The target was a MarR family transcriptional regulator from Kribbella, a DNA-binding protein of which the sequence here may be a single domain. Its site ran along a helix, with a basic and partly nonpolar end around Lys103 and an acidic patch around Asp114, and continued through a short loop to further acidic residues.

Target sequence: MNVAEELRYLILAIQREGNRLLAAELRPLGLTPSQAEVLRVLRDHGPLTLSALGGMLVCETGNSPSRLVDRLVTQGLVQRDTDPDDRRYLALSLTAEGKALSKRIVAAEDALHDAIDQLVAGQPVDETITTLRAVASAFPAGQALARRLAAQEG

Starting design: MTEEELEARIAELAEKMAETRRKMIQAFDDGDDEKTDEFQAQGKIFRAQSKEANDQLVAVRRAAQ

The design was a 65-residue minibinder that presented two helices to this site. All structures and binding changes were computed by structure prediction, and none was measured. Each round made two swaps in the running best, initially the starting design. Swapped residues belong to the binder, and their contact partners to the target.

## Round 1: positions 25 and 47

The first swaps were isoleucine 25 to aspartate and arginine 47 to threonine. Ile25 had rested against Arg104 and Ala107, while Arg47 lay against His113 and formed salt bridges with Asp110, Asp114 and Asp117. Predicted association was strongly disfavored relative to the running best, and no reliable complex emerged. Losing both a nonpolar contact and the charge that complemented the acidic patch probably explained this.

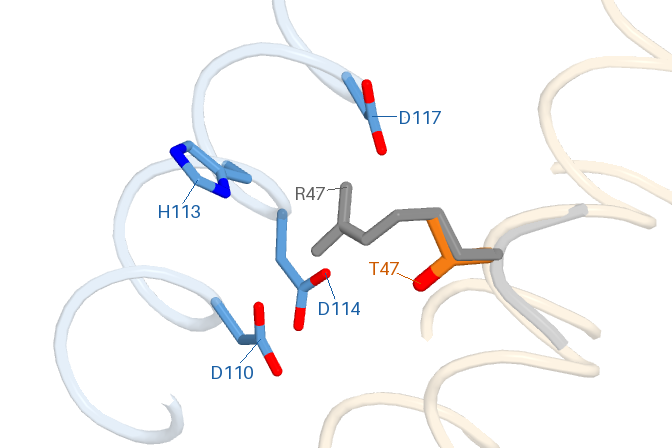
Arginine 47 to threonine near Asp110, His113, Asp114 and Asp117, with the old side chain gray, the new one orange and target residues blue. In every panel, a dashed line is a polar contact in that particular model; a bond that most other predictions lack is treated as absent in the text.

## Round 2: positions 17 and 57

Next came methionine 17 to glycine and leucine 57 to asparagine, at residues touching Asp114 and Gly122 respectively. The expectation from the model was much weaker binding, with the binder's placement uncertain. Glycine tends to destabilize helices, and asparagine offers little nonpolar surface, so either could have contributed.

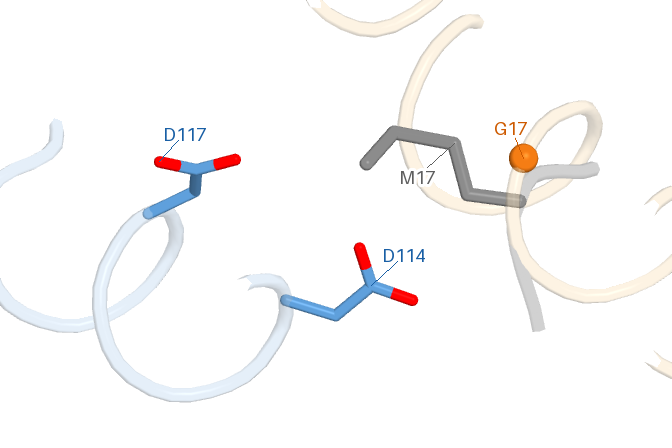
Methionine 17 to glycine, with the target's Asp114 and Asp117.

## Round 3: positions 21 and 25

This round changed arginine 21 to lysine and isoleucine 25 to asparagine. Arg21 had lain across Ala107, Asp110 and Ala111 and paired with Asp114, beside Ile25 on Arg104 and Ala107. The predicted consequence was greatly weakened binding, without a dependable pose. Lysine kept the charge but lacked arginine's broad guanidinium group, and position 25 again became polar.

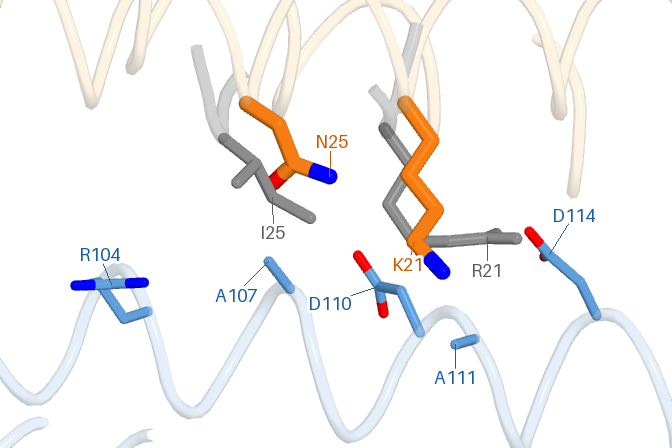
Arginine 21 to lysine and isoleucine 25 to asparagine, with the target's Arg104, Ala107, Asp110, Ala111 and Asp114.

## Round 4: positions 18 and 62

The swaps were alanine 18 to leucine and arginine 62 to glutamate. Ala18 had grazed Asp114, and Arg62 had formed a salt bridge with Glu127. Modelled association was less favorable than for the running best. Leu18 found no steady partner, and the binder's Arg47 left His113. Glu62 sat near Glu127, so attraction had probably become repulsion.

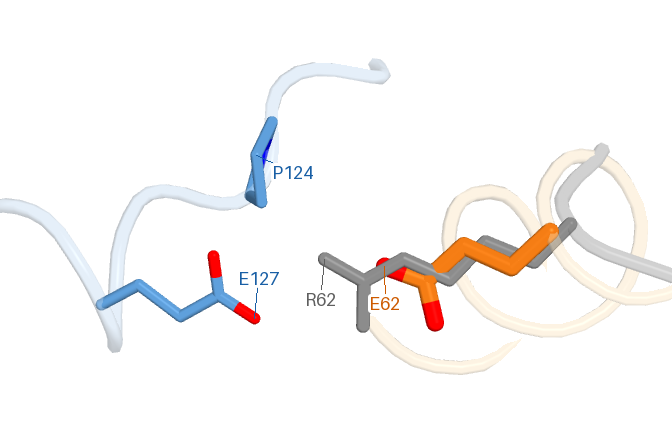
Arginine 62 to glutamate, with the target's Pro124 and Glu127.

## Round 5: positions 25 and 51

Changing isoleucine 25 to phenylalanine and lysine 51 to histidine involved the contact with Arg104 and Ala107 and a salt bridge to Asp126. These swaps were expected to weaken binding. Phe25 touched only Ala107, and His51 hydrogen-bonded to Asp126. The binder's Asn54 gained a hydrogen bond to the Gln123 backbone, but its Arg21 left Ala107 and its Val58 left Gly122. The ring may have fitted poorly, suggesting that nonpolar character alone was insufficient at position 25.

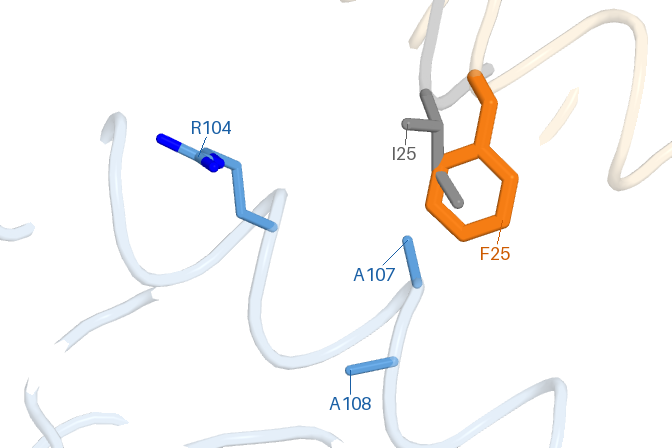
Isoleucine 25 to phenylalanine, with the target's Arg104, Ala107 and Ala108.

## Round 6: positions 18 and 61

This variant carried alanine 18 to lysine and arginine 61 to lysine. Ala18 had only brushed Asp114, as Arg61 had Ala121 and Gly122. The computed consequence was preserved binding. Lys18 made no lasting contact, Lys61 barely reached Gly122, and the binder's Thr36 left Lys103. Both swapped positions appeared peripheral in this design.

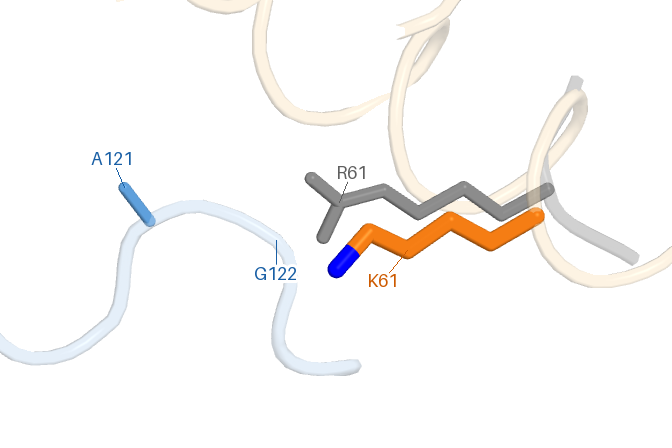
Arginine 61 to lysine, with the target's Ala121 and Gly122.

## Round 7: positions 28 and 51

The next pair was phenylalanine 28 to tryptophan and lysine 51 to alanine. Phe28 had leaned on Ala100 and Arg104, and Lys51 had paired with Asp126. Predicted association was on par with the running best. Trp28 kept both contacts, added Leu101 and hydrogen-bonded to the Ala100 backbone, while Ala51 had no steady partner. Either the salt bridge mattered little or the larger ring offset its loss.

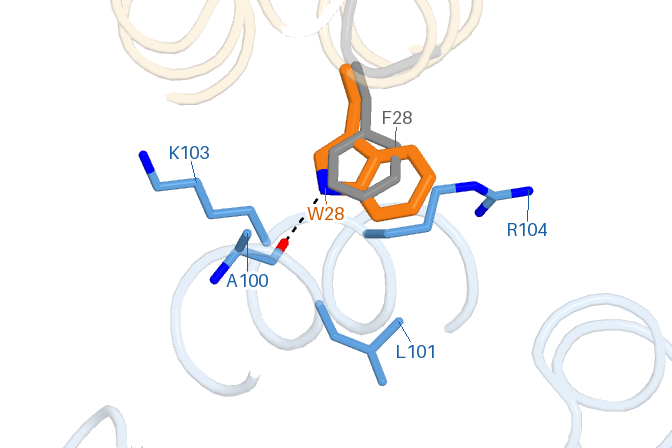
Phenylalanine 28 to tryptophan, with the target's Ala100, Leu101, Lys103 and Arg104.

## Round 8: positions 37 and 40

Here the swaps were aspartate 37 to glutamate and glutamine 40 to asparagine. Asp37 had paired with Lys103, while Gln40 hydrogen-bonded to that residue's backbone and touched Val106. The model anticipated far weaker binding and could not place the binder confidently. Both swaps altered length while preserving chemistry, which suggested that reach mattered here.

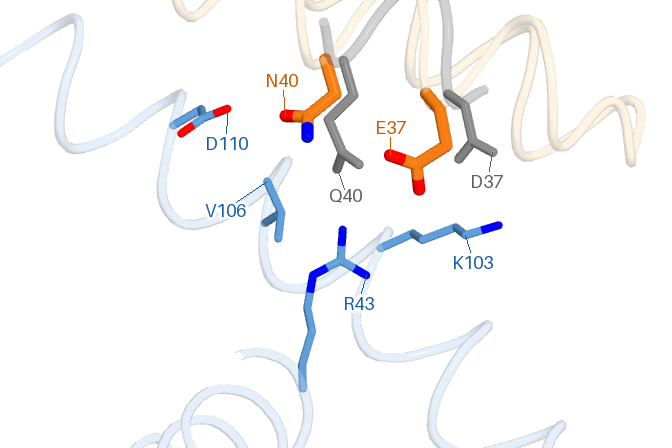
Glutamine 40 to asparagine and aspartate 37 to glutamate, with the target's Arg43, Lys103, Val106 and Asp110.

## Round 9: positions 10 and 17

This round changed isoleucine 10 to histidine and methionine 17 to glutamine. Ile10 had skimmed Ala121, and Met17 had rested on Asp114. The predicted result was essentially unchanged binding. His10 lightly touched Asp117, Gln118 and Ala121, and Gln17 hydrogen-bonded to Asp114, apparently a fair exchange for the methionine contact.

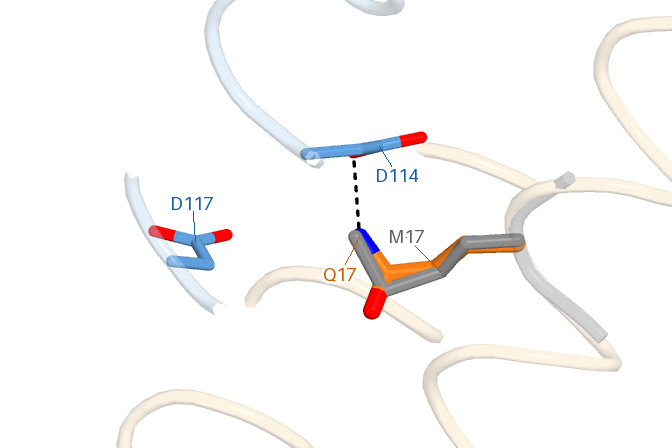
Methionine 17 to glutamine, with the target's Asp114 and Asp117.

## Round 10: positions 57 and 61

The swaps leucine 57 to glutamate and arginine 61 to valine both faced the target's loop, where Leu57 had covered Gly122 and Arg61 had grazed Ala121 and Gly122. Computed association was strongly disfavored, and no trustworthy pose was found. Glycine exposes the backbone to close packing, for which a charged glutamate was probably ill suited, although the valine may also have contributed.

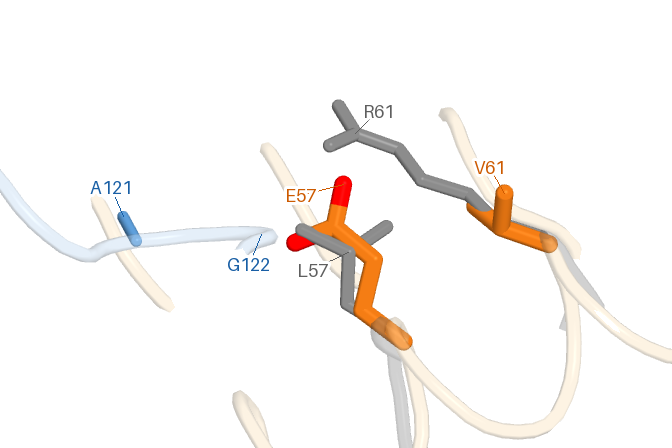
Leucine 57 to glutamate and arginine 61 to valine, with the target's Ala121 and Gly122.

## Round 11: positions 51 and 55

Next were lysine 51 to arginine and aspartate 55 to glutamate, one residue paired with Asp126 and the other a like charge beside it. Binding was expected to remain about the same. Arg51 made no steady contact, and Glu55 stayed near Asp126. The binder's Thr36 left Lys103, and its Arg47 left His113. As in round 7, the salt bridge from position 51 seemed dispensable.

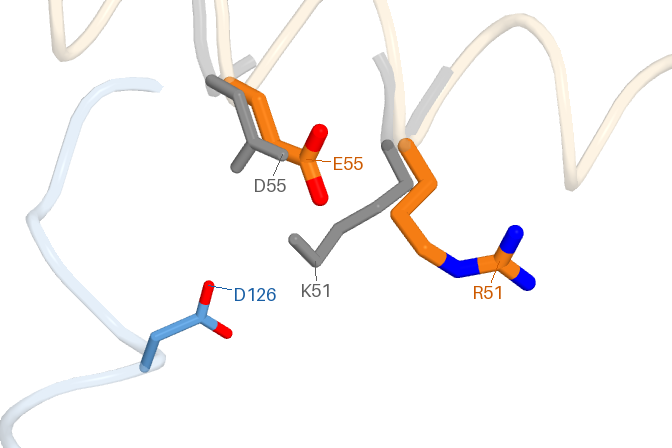
Aspartate 55 to glutamate and lysine 51 to arginine, with the target's Asp126.

## Round 12: positions 40 and 58

This variant combined glutamine 40 to glutamate with valine 58 to alanine. Gln40 had engaged Lys103 and Val106, and Val58 had spanned Gly122, Gln123 and Pro124. The modelled consequence was much weaker binding, with no dependable arrangement of the chains. Alanine was probably too small to cover the loop, and glutamate could not donate glutamine's hydrogen bond.

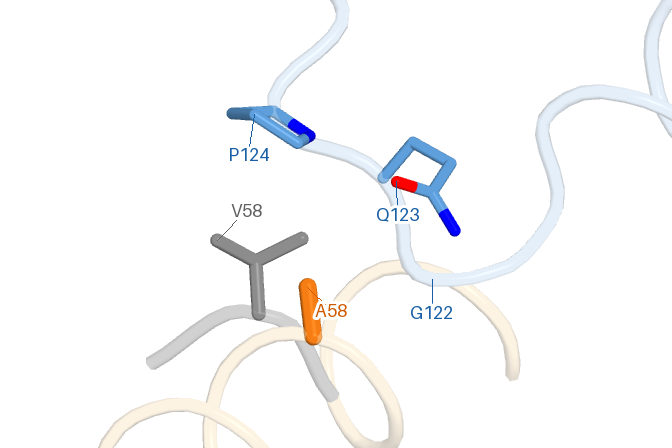
Valine 58 to alanine, with the target's Gly122, Gln123 and Pro124.

## Round 13: positions 17 and 33

The swaps were methionine 17 to isoleucine and aspartate 33 to glutamate. Met17 had touched Asp114, and Asp33 had barely reached Lys103. Predicted association was favored over the running best, and both swaps were carried forward. Ile17 and Glu33 made much the same contacts as their predecessors. The binder's Arg47 settled against Asp110 but lost His113 and Asp117, and its Arg21 left Ala107. These shifts did not clearly explain the gain.

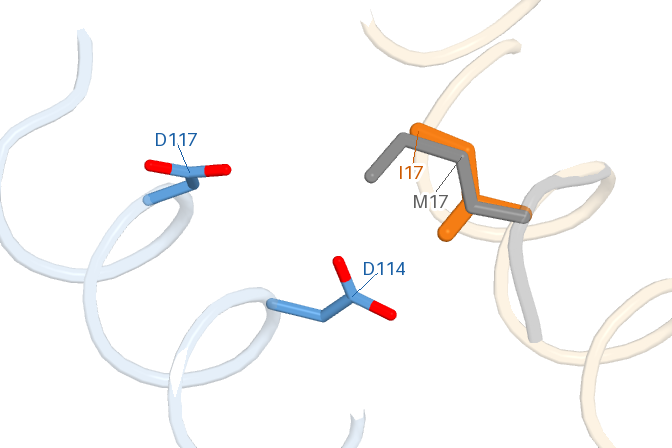
Methionine 17 to isoleucine, with the target's Asp114 and Asp117.

## Round 14: positions 54 and 61

In the new running best, Asn54 and Arg61 both hydrogen-bonded to the Gly122 backbone. Changing asparagine 54 to leucine and arginine 61 to lysine was expected to weaken binding greatly, and left the pose uncertain. Leucine cannot make that side-chain bond, making it the likelier cause, although lysine had been tolerated at position 61 only before Arg61 acquired its own bond.

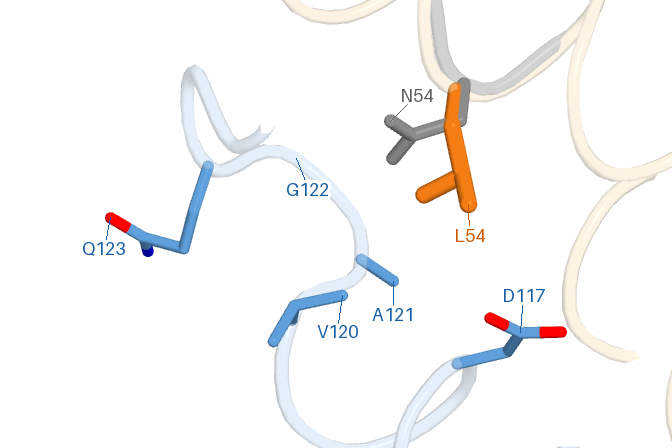
Asparagine 54 to leucine, laid onto the earlier design's pose, with the target's Asp117, Val120, Ala121, Gly122 and Gln123.

## Round 15: positions 10 and 33

This round changed isoleucine 10 to tryptophan and glutamate 33 to tryptophan, at residues marginally touching Ala121 and Lys103 respectively. The predicted consequence was weakened binding. Trp10 lay against Gln118 and Ala121, while Trp33 had no steady partner. The binder's Ala14 left Gln118, and its Arg61 lost the Gly122 bond. Added bulk may have displaced these contacts, and an acid near Lys103 was also gone.

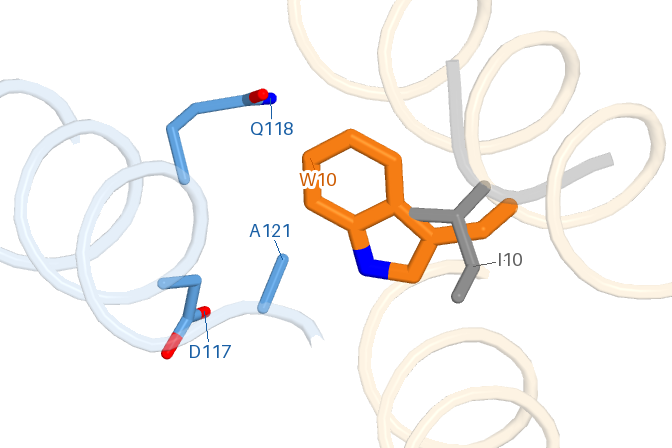
Isoleucine 10 to tryptophan, with the target's Asp117, Gln118 and Ala121.

## Round 16: positions 25 and 57

The swaps isoleucine 25 to threonine and leucine 57 to isoleucine involved residues resting on Arg104 and Ala107 and on Gly122. Modelled association was strongly disfavored relative to the running best. Both replacements barely reached those partners, and the binder's Val58 left Gly122. Threonine was probably too small and polar, and isoleucine branched too near the backbone to mimic leucine.

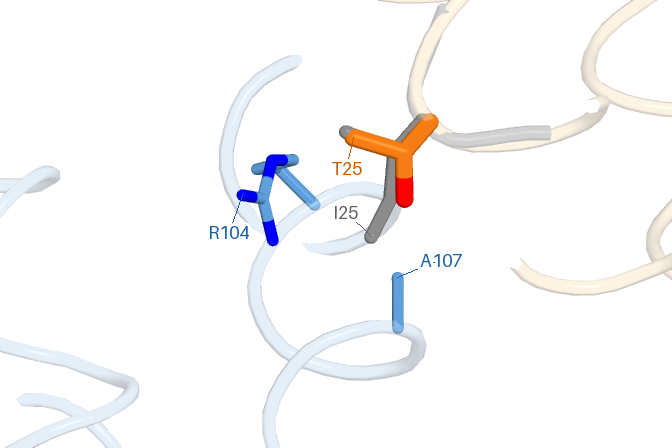
Isoleucine 25 to threonine, with the target's Arg104 and Ala107.

## Round 17: positions 17 and 61

Next came isoleucine 17 to histidine and arginine 61 to methionine. Ile17 had touched Asp114, and Arg61 had hydrogen-bonded to Gly122. The expectation was far weaker binding. His17 kept its contact and added a hydrogen bond to Asp114, while Met61 merely lay against Gly122. The binder's Arg21 and Arg47 reverted to their starting contacts. Losing the loop hydrogen bond may have mattered, but the contacts hardly explained so large a decline.

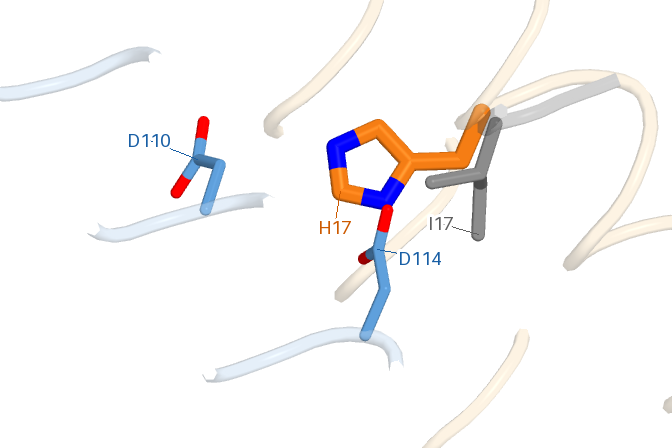
Isoleucine 17 to histidine, with the target's Asp110 and Asp114.

## Round 18: positions 40 and 46

The swaps were glutamine 40 to leucine and phenylalanine 46 to leucine. By now Gln40 only grazed Arg43 and Val106, and Phe46 had no steady partner. The computed consequence was strengthened binding, and both swaps were kept. Leu40 nestled against Lys103 and Val106, while Leu46 still made no lasting contact. The binder's Arg21 regained Ala107, and its Ile17 left Asp114. Leucine plausibly suited Val106 and the hydrocarbon stem of Lys103 better than the polar residues tried, although an indirect effect of Leu46 could not be excluded.

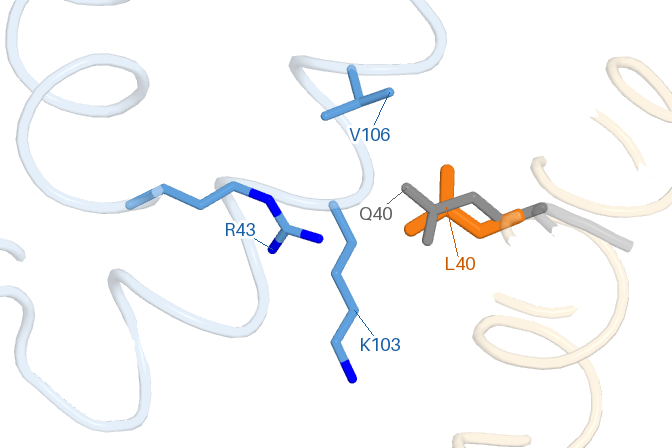
Glutamine 40 to leucine, with the target's Arg43, Lys103 and Val106.

## What the predictions favored

The best design overall carried Ile17, Glu33, Leu40 and Leu46. Its predicted binding was far better than that of the starting design, and its interface was modelled with confidence.

Final design: MTEEELEARIAELAEKIAETRRKMIQAFDDGDEEKTDEFLAQGKILRAQSKEANDQLVAVRRAAQ

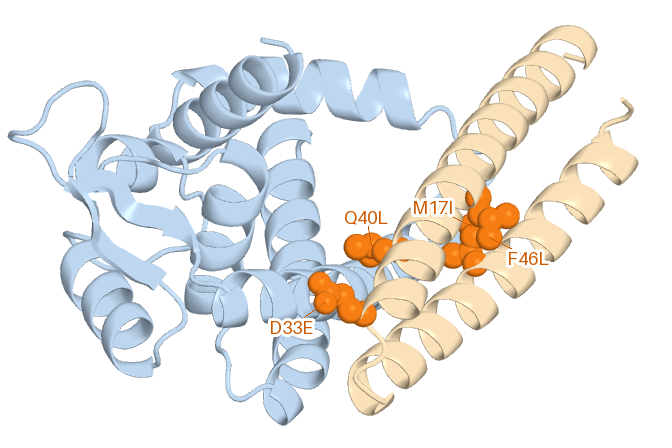
The whole final complex, with the target pale blue, the binder pale orange and side chains that differ from the start as orange spheres.

Because the swaps came in pairs, preferences at single positions remained inferences. At the basic end of the site, the predictions favored nonpolar binder residues, with Met24, Ile25, Phe28 and Leu40 covering the target's Leu101, Lys103, Arg104, Val106 and Ala107, and the acidic Glu33 and Asp37 pairing with Lys103. The acidic patch at Asp110 and Asp114 was met by the binder's Arg21 and Arg47. The loop around Gly122 called for close packing from Leu57 and Val58 and hydrogen bonds to its backbone from Asn54 and Arg61, with Arg62 pairing with the target's Glu127 beyond it.

Binder position 51 appeared more forgiving, as did tryptophan at 28. The predictions argued against polar or aromatic residues at 25, asparagine or glutamate at 40, replacing Leu57, shrinking Val58, an acid at 62, and giving up the arginines at the acidic patch or the hydrogen bonds to the loop.